Reading an antibody interface with RnfH

The surface of the protein RnfH covered by this antibody Fv is mostly β-strand, bordered by loops and a little helix. It offers a patch of small nonpolar side chains, exposed backbone, and charged arginines and glutamates. All structures and binding outcomes here are computed predictions, and none is a measurement.

Target sequence: MAEPMISIEVAYAAVDRQALIRVQVPQGSTLRAALQASAIGQQFPELDLAACPVGIFGKQVSDPEQHVIQAGDRIEVYRPLLADPKEVRRLRAAKAAEARKRES

Starting antibody: VH: QVQLVQSGAEVKKPGASVKVSCKASGYTFTSYEIHWVRQAPGQGLEWMGYIVPGNGATNYHQNFKDRVTMTRDTSISTAYMELSRLRSDDTAVYYCARGNTEFGIGKGMNPWGQGTTVTVSS VL: DIVMSQSPSSLSASVGDRVTITCKSSQSVYSSVFKKNELAWYQQKPGKSPKLLIYWADTLHSGVPDRFSGSGSGTDFTLTISSLQPEDFATYYCQQDFKGDTFGQGTKLEIK

Backbone model:
Amino acid sequence: MAEPMISIEVAYAAVDRQALIRVQVPQGSTLRAALQASAIGQQFPELDLAACPVGIFGKQVSDPEQHVIQAGDRIEVYRPLLADPKEVRRLRAAKAAEARKRES
Amino acid sequence: QVQLVQSGAEVKKPGASVKVSCKASGYTFTSYEIHWVRQAPGQGLEWMGYIVPGNGATNYHQNFKDRVTMTRDTSISTAYMELSRLRSDDTAVYYCARGNTEFGIGKGMNPWGQGTTVTVSS
Amino acid sequence: DIVMSQSPSSLSASVGDRVTITCKSSQSVYSSVFKKNELAWYQQKPGKSPKLLIYWADTLHSGVPDRFSGSGSGTDFTLTISSLQPEDFATYYCQQDFKGDTFGQGTKLEIK
Repeated sequence: MAEPMISIEVAYAAVDRQALIRVQVPQGSTLRAALQASAIGQQFPELDLAACPVGIFGKQVSDPEQHVIQAGDRIEVYRPLLADPKEVRRLRAAKAAEARKRES
Repeated sequence: QVQLVQSGAEVKKPGASVKVSCKASGYTFTSYEIHWVRQAPGQGLEWMGYIVPGNGATNYHQNFKDRVTMTRDTSISTAYMELSRLRSDDTAVYYCARGNTEFGIGKGMNPWGQGTTVTVSS
Repeated sequence: DIVMSQSPSSLSASVGDRVTITCKSSQSVYSSVFKKNELAWYQQKPGKSPKLLIYWADTLHSGVPDRFSGSGSGTDFTLTISSLQPEDFATYYCQQDFKGDTFGQGTKLEIK
């Protein structure tokens, strides 16, 4: 059966890179299904798309497996809270490098 | 150099359709969204929607979703906006504009096409 | 839609003046993912297409003179021209791209 498609966005920011990916998914898709169908996992293979915390327009969604996505929604993928000192140092270094690039 | 060049001015009667083209050059056409924005005489800018040429995804503003169709032909790096059932208040300059970065990360629109004047009059 | 309200609608100023234009959004345009306010400023001269000045509320686009600056957060944003030049007389627009895209109604800056 042919299904209508809707357009959505998927946003993620890692330490050193970020993306906003715009894709079409079937109408009636859940947030989790739409996320897994996106190309975001190809760009960020470190993400666990089945379990990562997610939100829409600044509000975390508690049950993304049942939440039906709507046209124009932005799925926001949140990084898991990490207590790894190496990751914190990498974040600070990436921010400093980005600031130097913006001088011009 | 990154450039968007639009089709020429159009004069239409109410009830007709118009299709404006936007030819991109100087960058990877499929990696950046193309927005359509119009400006009625003496008025501000009104966002109509965007297309992502790489996968054809579109997002239309609610005011236009029933009348606008955005398409592209990646073989000639050209985006199109078609507006149907034209009314006199659709008289405006229609712009295409590229998202400023790959993946569309909130950095505004750059560059803009030169604009296409569409006049709708009986 | 997130409504973008600019003020003033128009103003007159002289070369060398410091000019401030404000933009208020009906809801926050701050992205917690990107840690940025998704707010841009454009300059448009009559008969010409808009030109990007500032994105992320405070980041100057490449090639834009440093007399232009942006500030603000959440819902309240400001474009400042520190020393107005003859080429700065134009209409200025803010634009959010956090949820859809909307433009402010514009601020016309005229020579006094």

HC and LC mark the antibody's heavy and light chains, each numbered sequentially rather than by an antibody scheme. Every round alters the parent sequence, meaning the best design so far, and is compared with it.

Q: In round 1, would LC K99M be a gain or a loss for binding to RnfH?

A: A large predicted loss. LC K99, in CDR-L3, rests against target F57, but with methionine the complex cannot be modelled reliably. Methionine keeps a long, flexible chain without the charge, so lysine's positive tip may matter, perhaps through attraction to the aromatic ring.

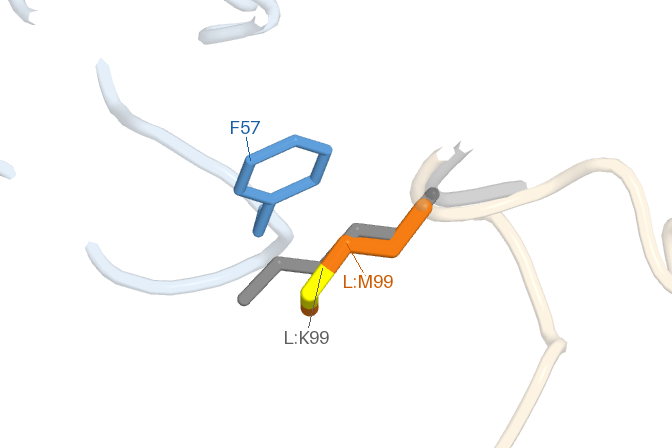
LC K99M beside target F57, with the old side chain gray, the new one orange and target residues blue. In every panel, a dashed line is a polar contact in that particular model; only those that persist from model to model count as bonds in the text.

Q: For round 2, is the LC F98Y variant likely to gain or lose affinity?

A: Likely to gain, and it becomes the parent sequence. Like phenylalanine, tyrosine at this CDR-L3 position lies against target F57 and hydrogen bonds through its backbone to target R74. It adds hydrogen bonds to target E76 and the backbone of target G58. The new hydroxyl probably explains the gain, which comes even though HC F103 loses its backbone bond to target L20.

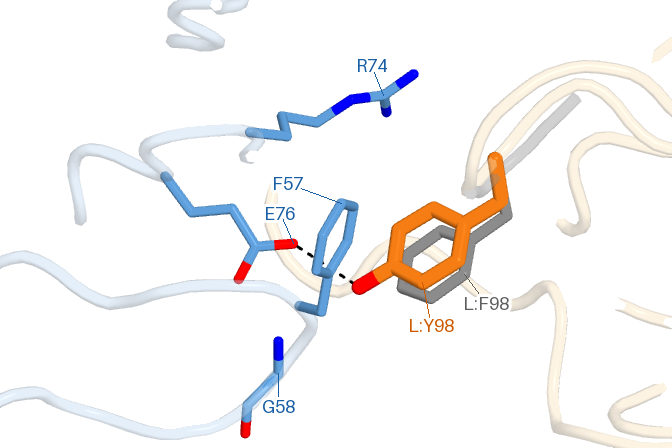
LC F98Y with target F57, G58, R74 and E76.

Q: Is the round 3 variant, LC V33N, worth pursuing for binding?

A: No, it is predicted to bind far worse. LC V33, in CDR-L1, nestles against target A11, Y12, A13, E76 and Y78. Asparagine leaves no dependable binding arrangement, plausibly because its amide gives up water for a largely nonpolar patch.

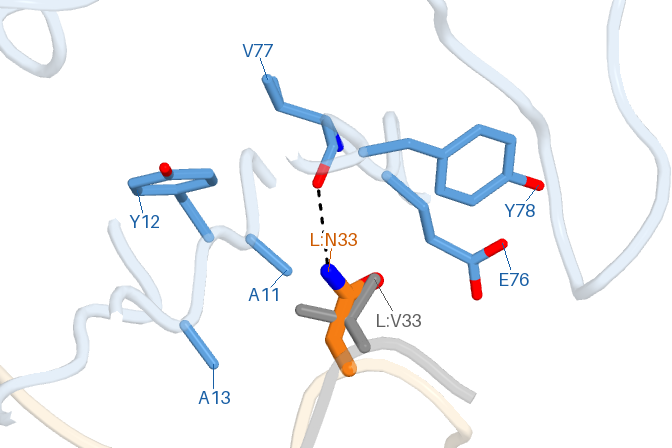
LC V33N with target A11 to A13 and E76 to Y78.

Q: In round 4, would LC K99V be a gain or a loss?

A: A large computed loss. Lysine's contact with target F57 gives way to a complex of uncertain structure. Valine is short and uncharged, and since the longer methionine also fails, nonpolar contact alone seems insufficient here.

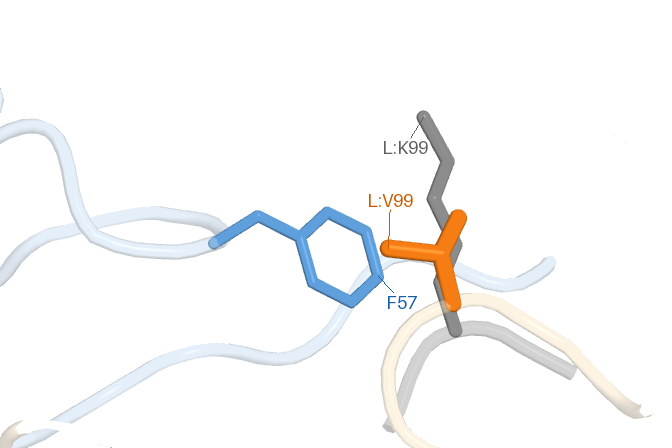
LC K99V beside target F57.

Q: For round 5, is LC W56H likely to gain or lose affinity?

A: Likely to lose it. LC W56, in CDR-L2, only grazes target Q18. Histidine makes no lasting target contact, and HC I105 also loses touch with target Q18. The larger ring may help support the neighbouring CDR-H3 loop.

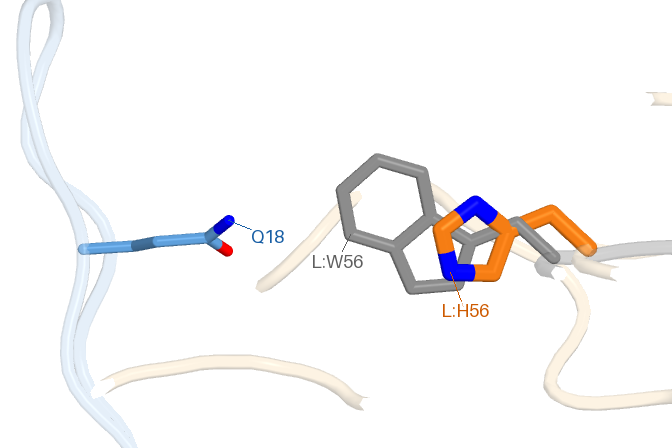
LC W56H near target Q18.

Q: Is the round 6 variant, LC Y98E, worth pursuing?

A: No, its modelled binding is much worse. Tyrosine engages target F57, G58, R74 and E76, whereas glutamate yields no trustworthy complex. Likely causes are the missing ring against target F57 and a negative charge placed near target E76.

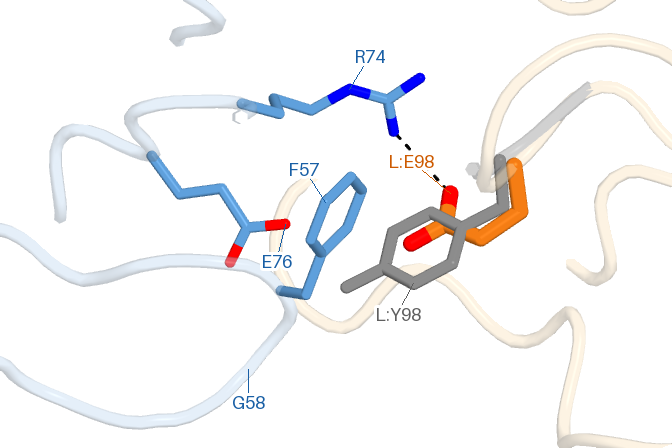
LC Y98E with target F57, G58, R74 and E76.

Q: In round 7, would HC G106W be a gain or a loss?

A: A large predicted loss. HC G106, in CDR-H3, has no consistent contact with RnfH, yet with tryptophan the antibody cannot be placed with confidence. The contacts do not explain this, though the loop may need glycine's flexibility or small size.

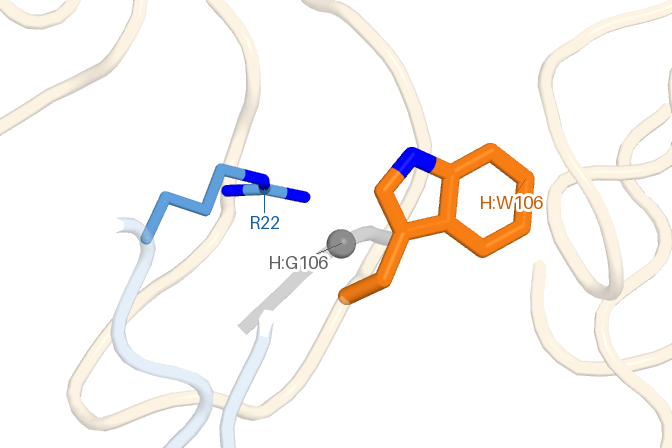
HC G106W near target R22, with the variant overlaid on the parent's pose.

Q: For round 8, is LC Y98V likely to gain or lose affinity?

A: Likely to lose a great deal, with no convincing bound structure. Valine is presumably too short to cover target F57 as tyrosine does, and it has no hydroxyl for target G58 and E76. Even an uncharged replacement can therefore fail here.

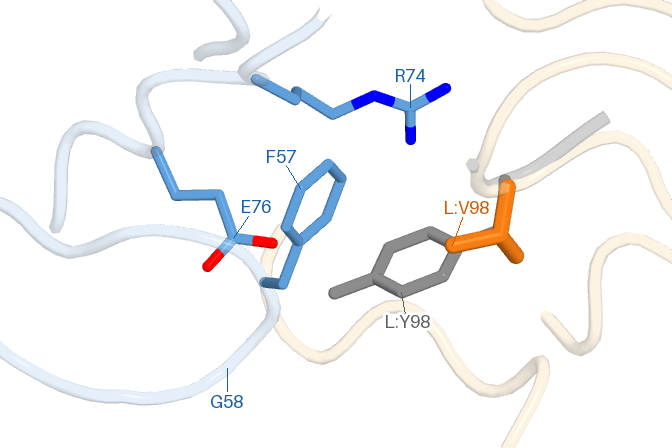
LC Y98V with target F57, G58, R74 and E76.

Q: Is the round 9 variant, HC I105P, worth pursuing?

A: Yes, it is predicted to bind better, and the change joins the parent sequence. Isoleucine in CDR-H3 lies across target Q18, A19 and L20, while proline only brushes Q18 and L20. However, HC E102 gains a backbone-to-backbone hydrogen bond with target L20. Proline may stiffen the loop in a shape that pairs with this strand, outweighing the lighter packing and a new close approach between the negative HC E33 and target E9.

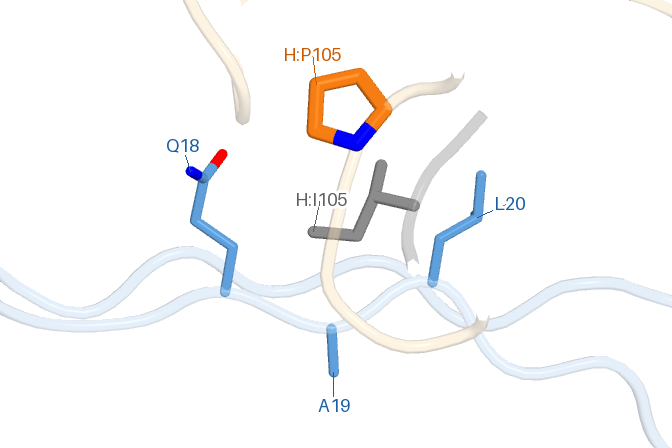
HC I105P with target Q18, A19 and L20.

Q: In round 10, would LC V33W be a gain or a loss?

A: A predicted loss. Tryptophan keeps contact with target E76, reaches V77 and Y78, and hydrogen bonds to the V77 backbone, but it abandons valine's contacts with target A11, Y12 and A13. The bonds from LC D97 to target R74 and from LC Y98 to target G58 also disappear. The bulky ring seems to displace the light chain, a cost not repaid when HC E102 bonds to target Q43 and HC E33 parts from target E9.

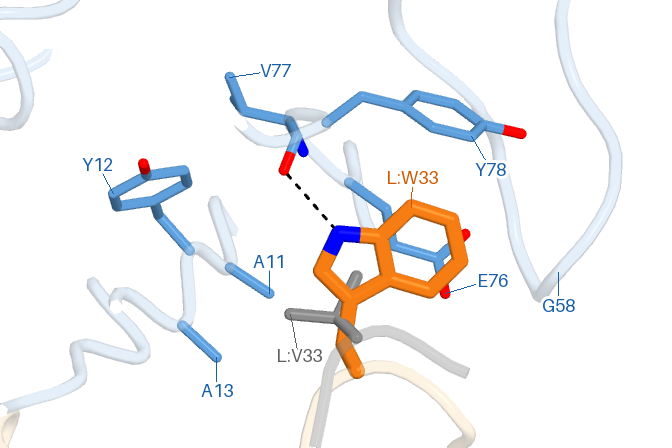
LC V33W with target A11 to A13, G58 and E76 to Y78.

Q: For round 11, is HC A57V+G104N likely to gain or lose affinity?

A: Likely to gain, and both changes enter the parent sequence. In CDR-H2, alanine touches target Q24, while the larger valine reaches V23 as well. In CDR-H3, glycine skims target Q18 to L20, while asparagine holds no regular contact. Elsewhere, HC N59 meets target S7, HC F103 settles against target A19 and Q43, and HC E33 no longer crowds target E9. Broader packing may explain the gain, but neither change is tested alone, so neither can take the credit.

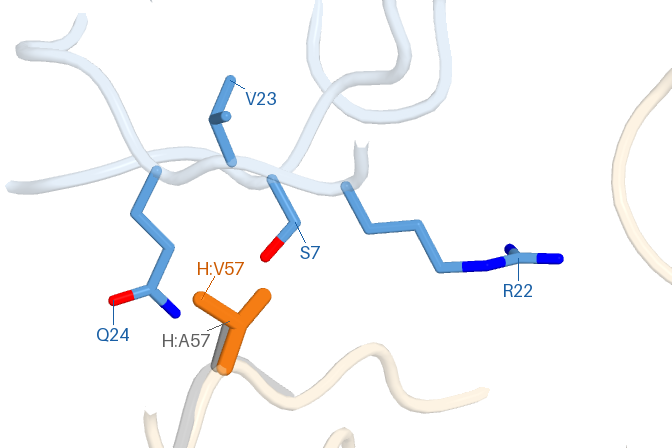
HC A57V with target S7, R22, V23 and Q24.

Q: Is the round 12 variant, HC N59R, worth pursuing?

A: Not for binding, which is predicted to stay about the same, so the parent sequence stands. This CDR-H2 position trades its contact with target S7 for a salt bridge to target E9 and contact with target G72. Arginine also approaches the positive target R22, and LC F34 loses target A13. The benefits and costs appear to cancel.

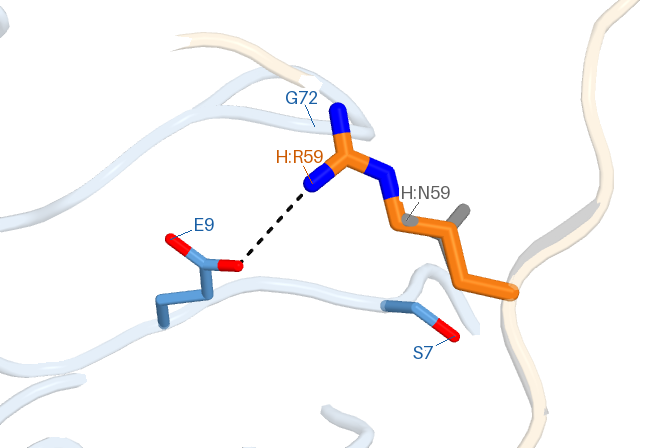
HC N59R with target S7, E9 and G72, with the parent overlaid on the variant's pose.

Q: In round 13, would LC K99V be a gain or a loss in the updated parent sequence?

A: Again a large predicted loss. Lysine still leans on target F57, and valine again leaves the binding mode unresolved. The heavy-chain changes do not appear to relieve the need for this lysine.

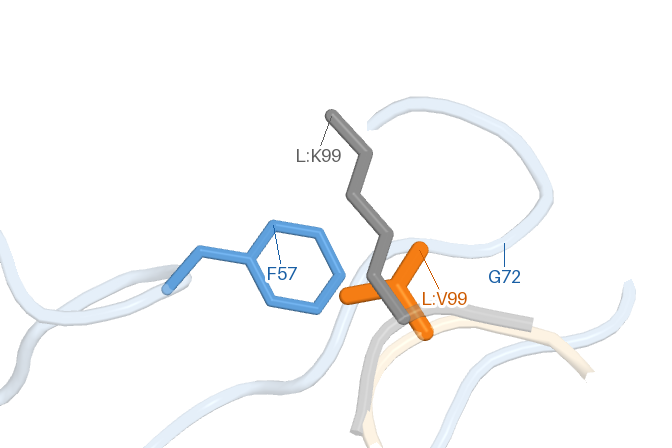
LC K99V near target F57 and G72, overlaid on the parent's pose.

Q: For round 14, is HC T58S + LC E38R likely to gain or lose affinity?

A: Likely to lose a great deal. Serine in CDR-H2 preserves threonine's backbone hydrogen bond to target S7. In CDR-L1, the salt bridge from LC E38 to target R74 becomes an encounter between positive charges. LC V33 and F34 lose target A13 and HC F103 loses target A19, although HC N55 and V57 pick up target R22. Charge reversal is the more plausible cause, but the pairing prevents a firm assignment.

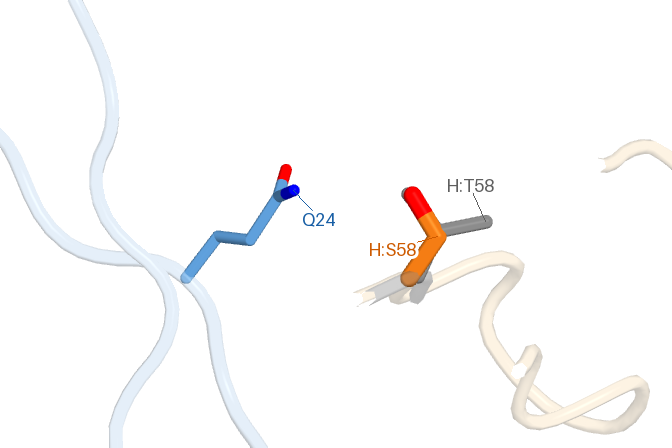
HC T58S with target Q24.

Q: Is the round 15 variant, LC Y98W, worth pursuing?

A: No, it is expected to bind far worse. Tyrosine fits against target F57 and R74 while bonding to G58 and E76, but tryptophan produces no reliable complex. Being aromatic is apparently not enough, and the site may only have room for a single ring.

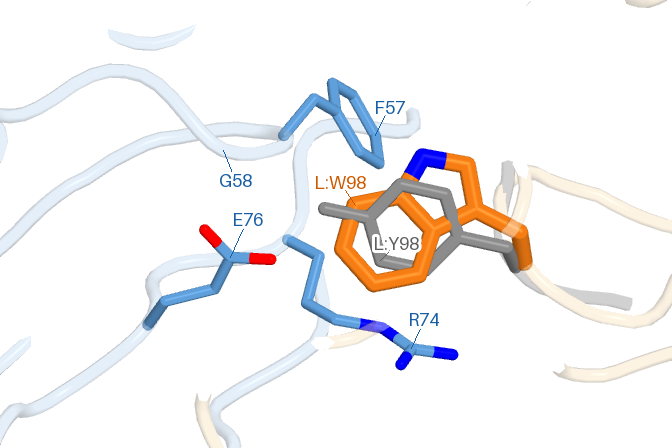
LC Y98W with target F57, G58, R74 and E76, overlaid on the parent's pose.

Q: In round 16, would LC F34Y be a gain or a loss?

A: A modelled loss. LC F34, in CDR-L1, covers target A11, A13, Q18, A19 and L20. Tyrosine adds a hydrogen bond to the A19 backbone but gives up L20, while HC V57 gains contact with target R22. Fitting a hydroxyl into this mostly nonpolar patch may cost more than the bond returns. The same swap at LC 98, by contrast, finds polar partners while keeping the ring's packing.

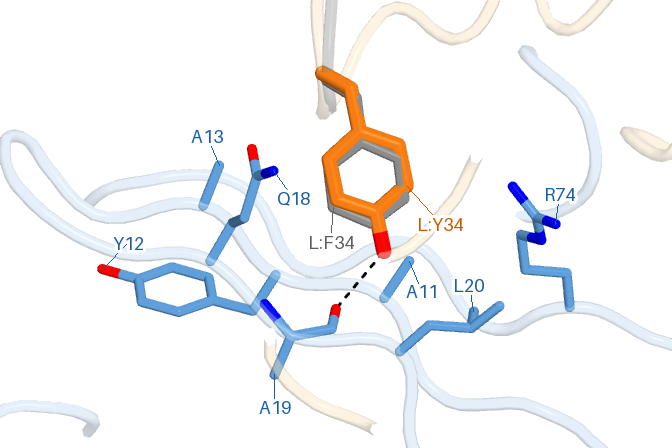
LC F34Y with target A11 to A13, Q18 to L20 and R74.

Q: For round 17, is HC E33D + LC Y98L likely to gain or lose affinity?

A: Likely to lose a great deal, and no credible bound arrangement emerges. HC E33, in CDR-H1, lies along target R22 and forms a salt bridge that the shorter aspartate may struggle to keep. Leucine lacks the ring and hydroxyl that LC Y98 presents to target F57, G58 and E76. Either change, or both, could be responsible.

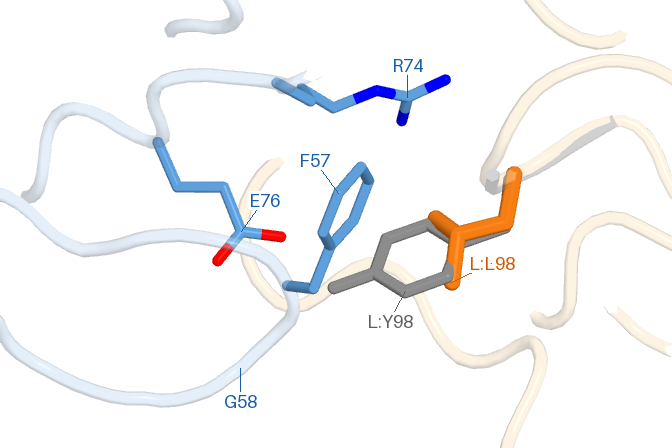
LC Y98L with target F57, G58, R74 and E76, overlaid on the parent's pose.

The best design overall is the round 11 variant, which carries LC F98Y and HC A57V+G104N+I105P. Its complex is modelled with confidence, and its predicted binding is far better than the starting antibody's.

Final antibody: VH: QVQLVQSGAEVKKPGASVKVSCKASGYTFTSYEIHWVRQAPGQGLEWMGYIVPGNGVTNYHQNFKDRVTMTRDTSISTAYMELSRLRSDDTAVYYCARGNTEFNPGKGMNPWGQGTTVTVSS VL: DIVMSQSPSSLSASVGDRVTITCKSSQSVYSSVFKKNELAWYQQKPGKSPKLLIYWADTLHSGVPDRFSGSGSGTDFTLTISSLQPEDFATYYCQQDYKGDTFGQGTKLEIK

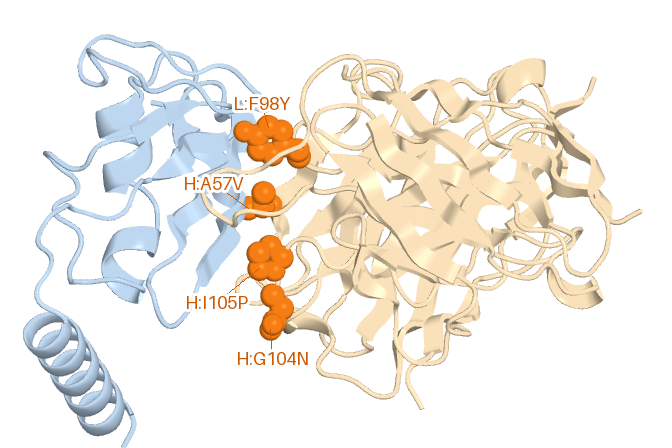
The final complex, with RnfH pale blue, the antibody pale orange and side chains that differ from the start as orange spheres.

Against RnfH, the predictions favor a closely fitted light chain. Around target F57, they prefer lysine at LC 99 and tyrosine at LC 98, which also reaches target G58 and E76. The alanine-rich patch suits compact, nonpolar valine at LC 33 and phenylalanine at LC 34, while tryptophan is preferred to histidine at LC 56. Glutamates at LC 38 and HC 33 pair with target R74 and R22, respectively, though neither is tested alone. In the heavy chain, the predictions favor proline at HC 105, with the HC E102 backbone bonded to target L20, glycine at HC 106, and HC V57 and N104 as a pair.

They argue against uncharged replacements at LC 99, a missing or enlarged ring at LC 98, added polarity at LC 33 or 34, and bulk at LC 33 or HC 106. Positive charge beside the target's arginines brings no predicted benefit, and any new hydrogen bond or salt bridge has to be weighed against the contacts it displaces.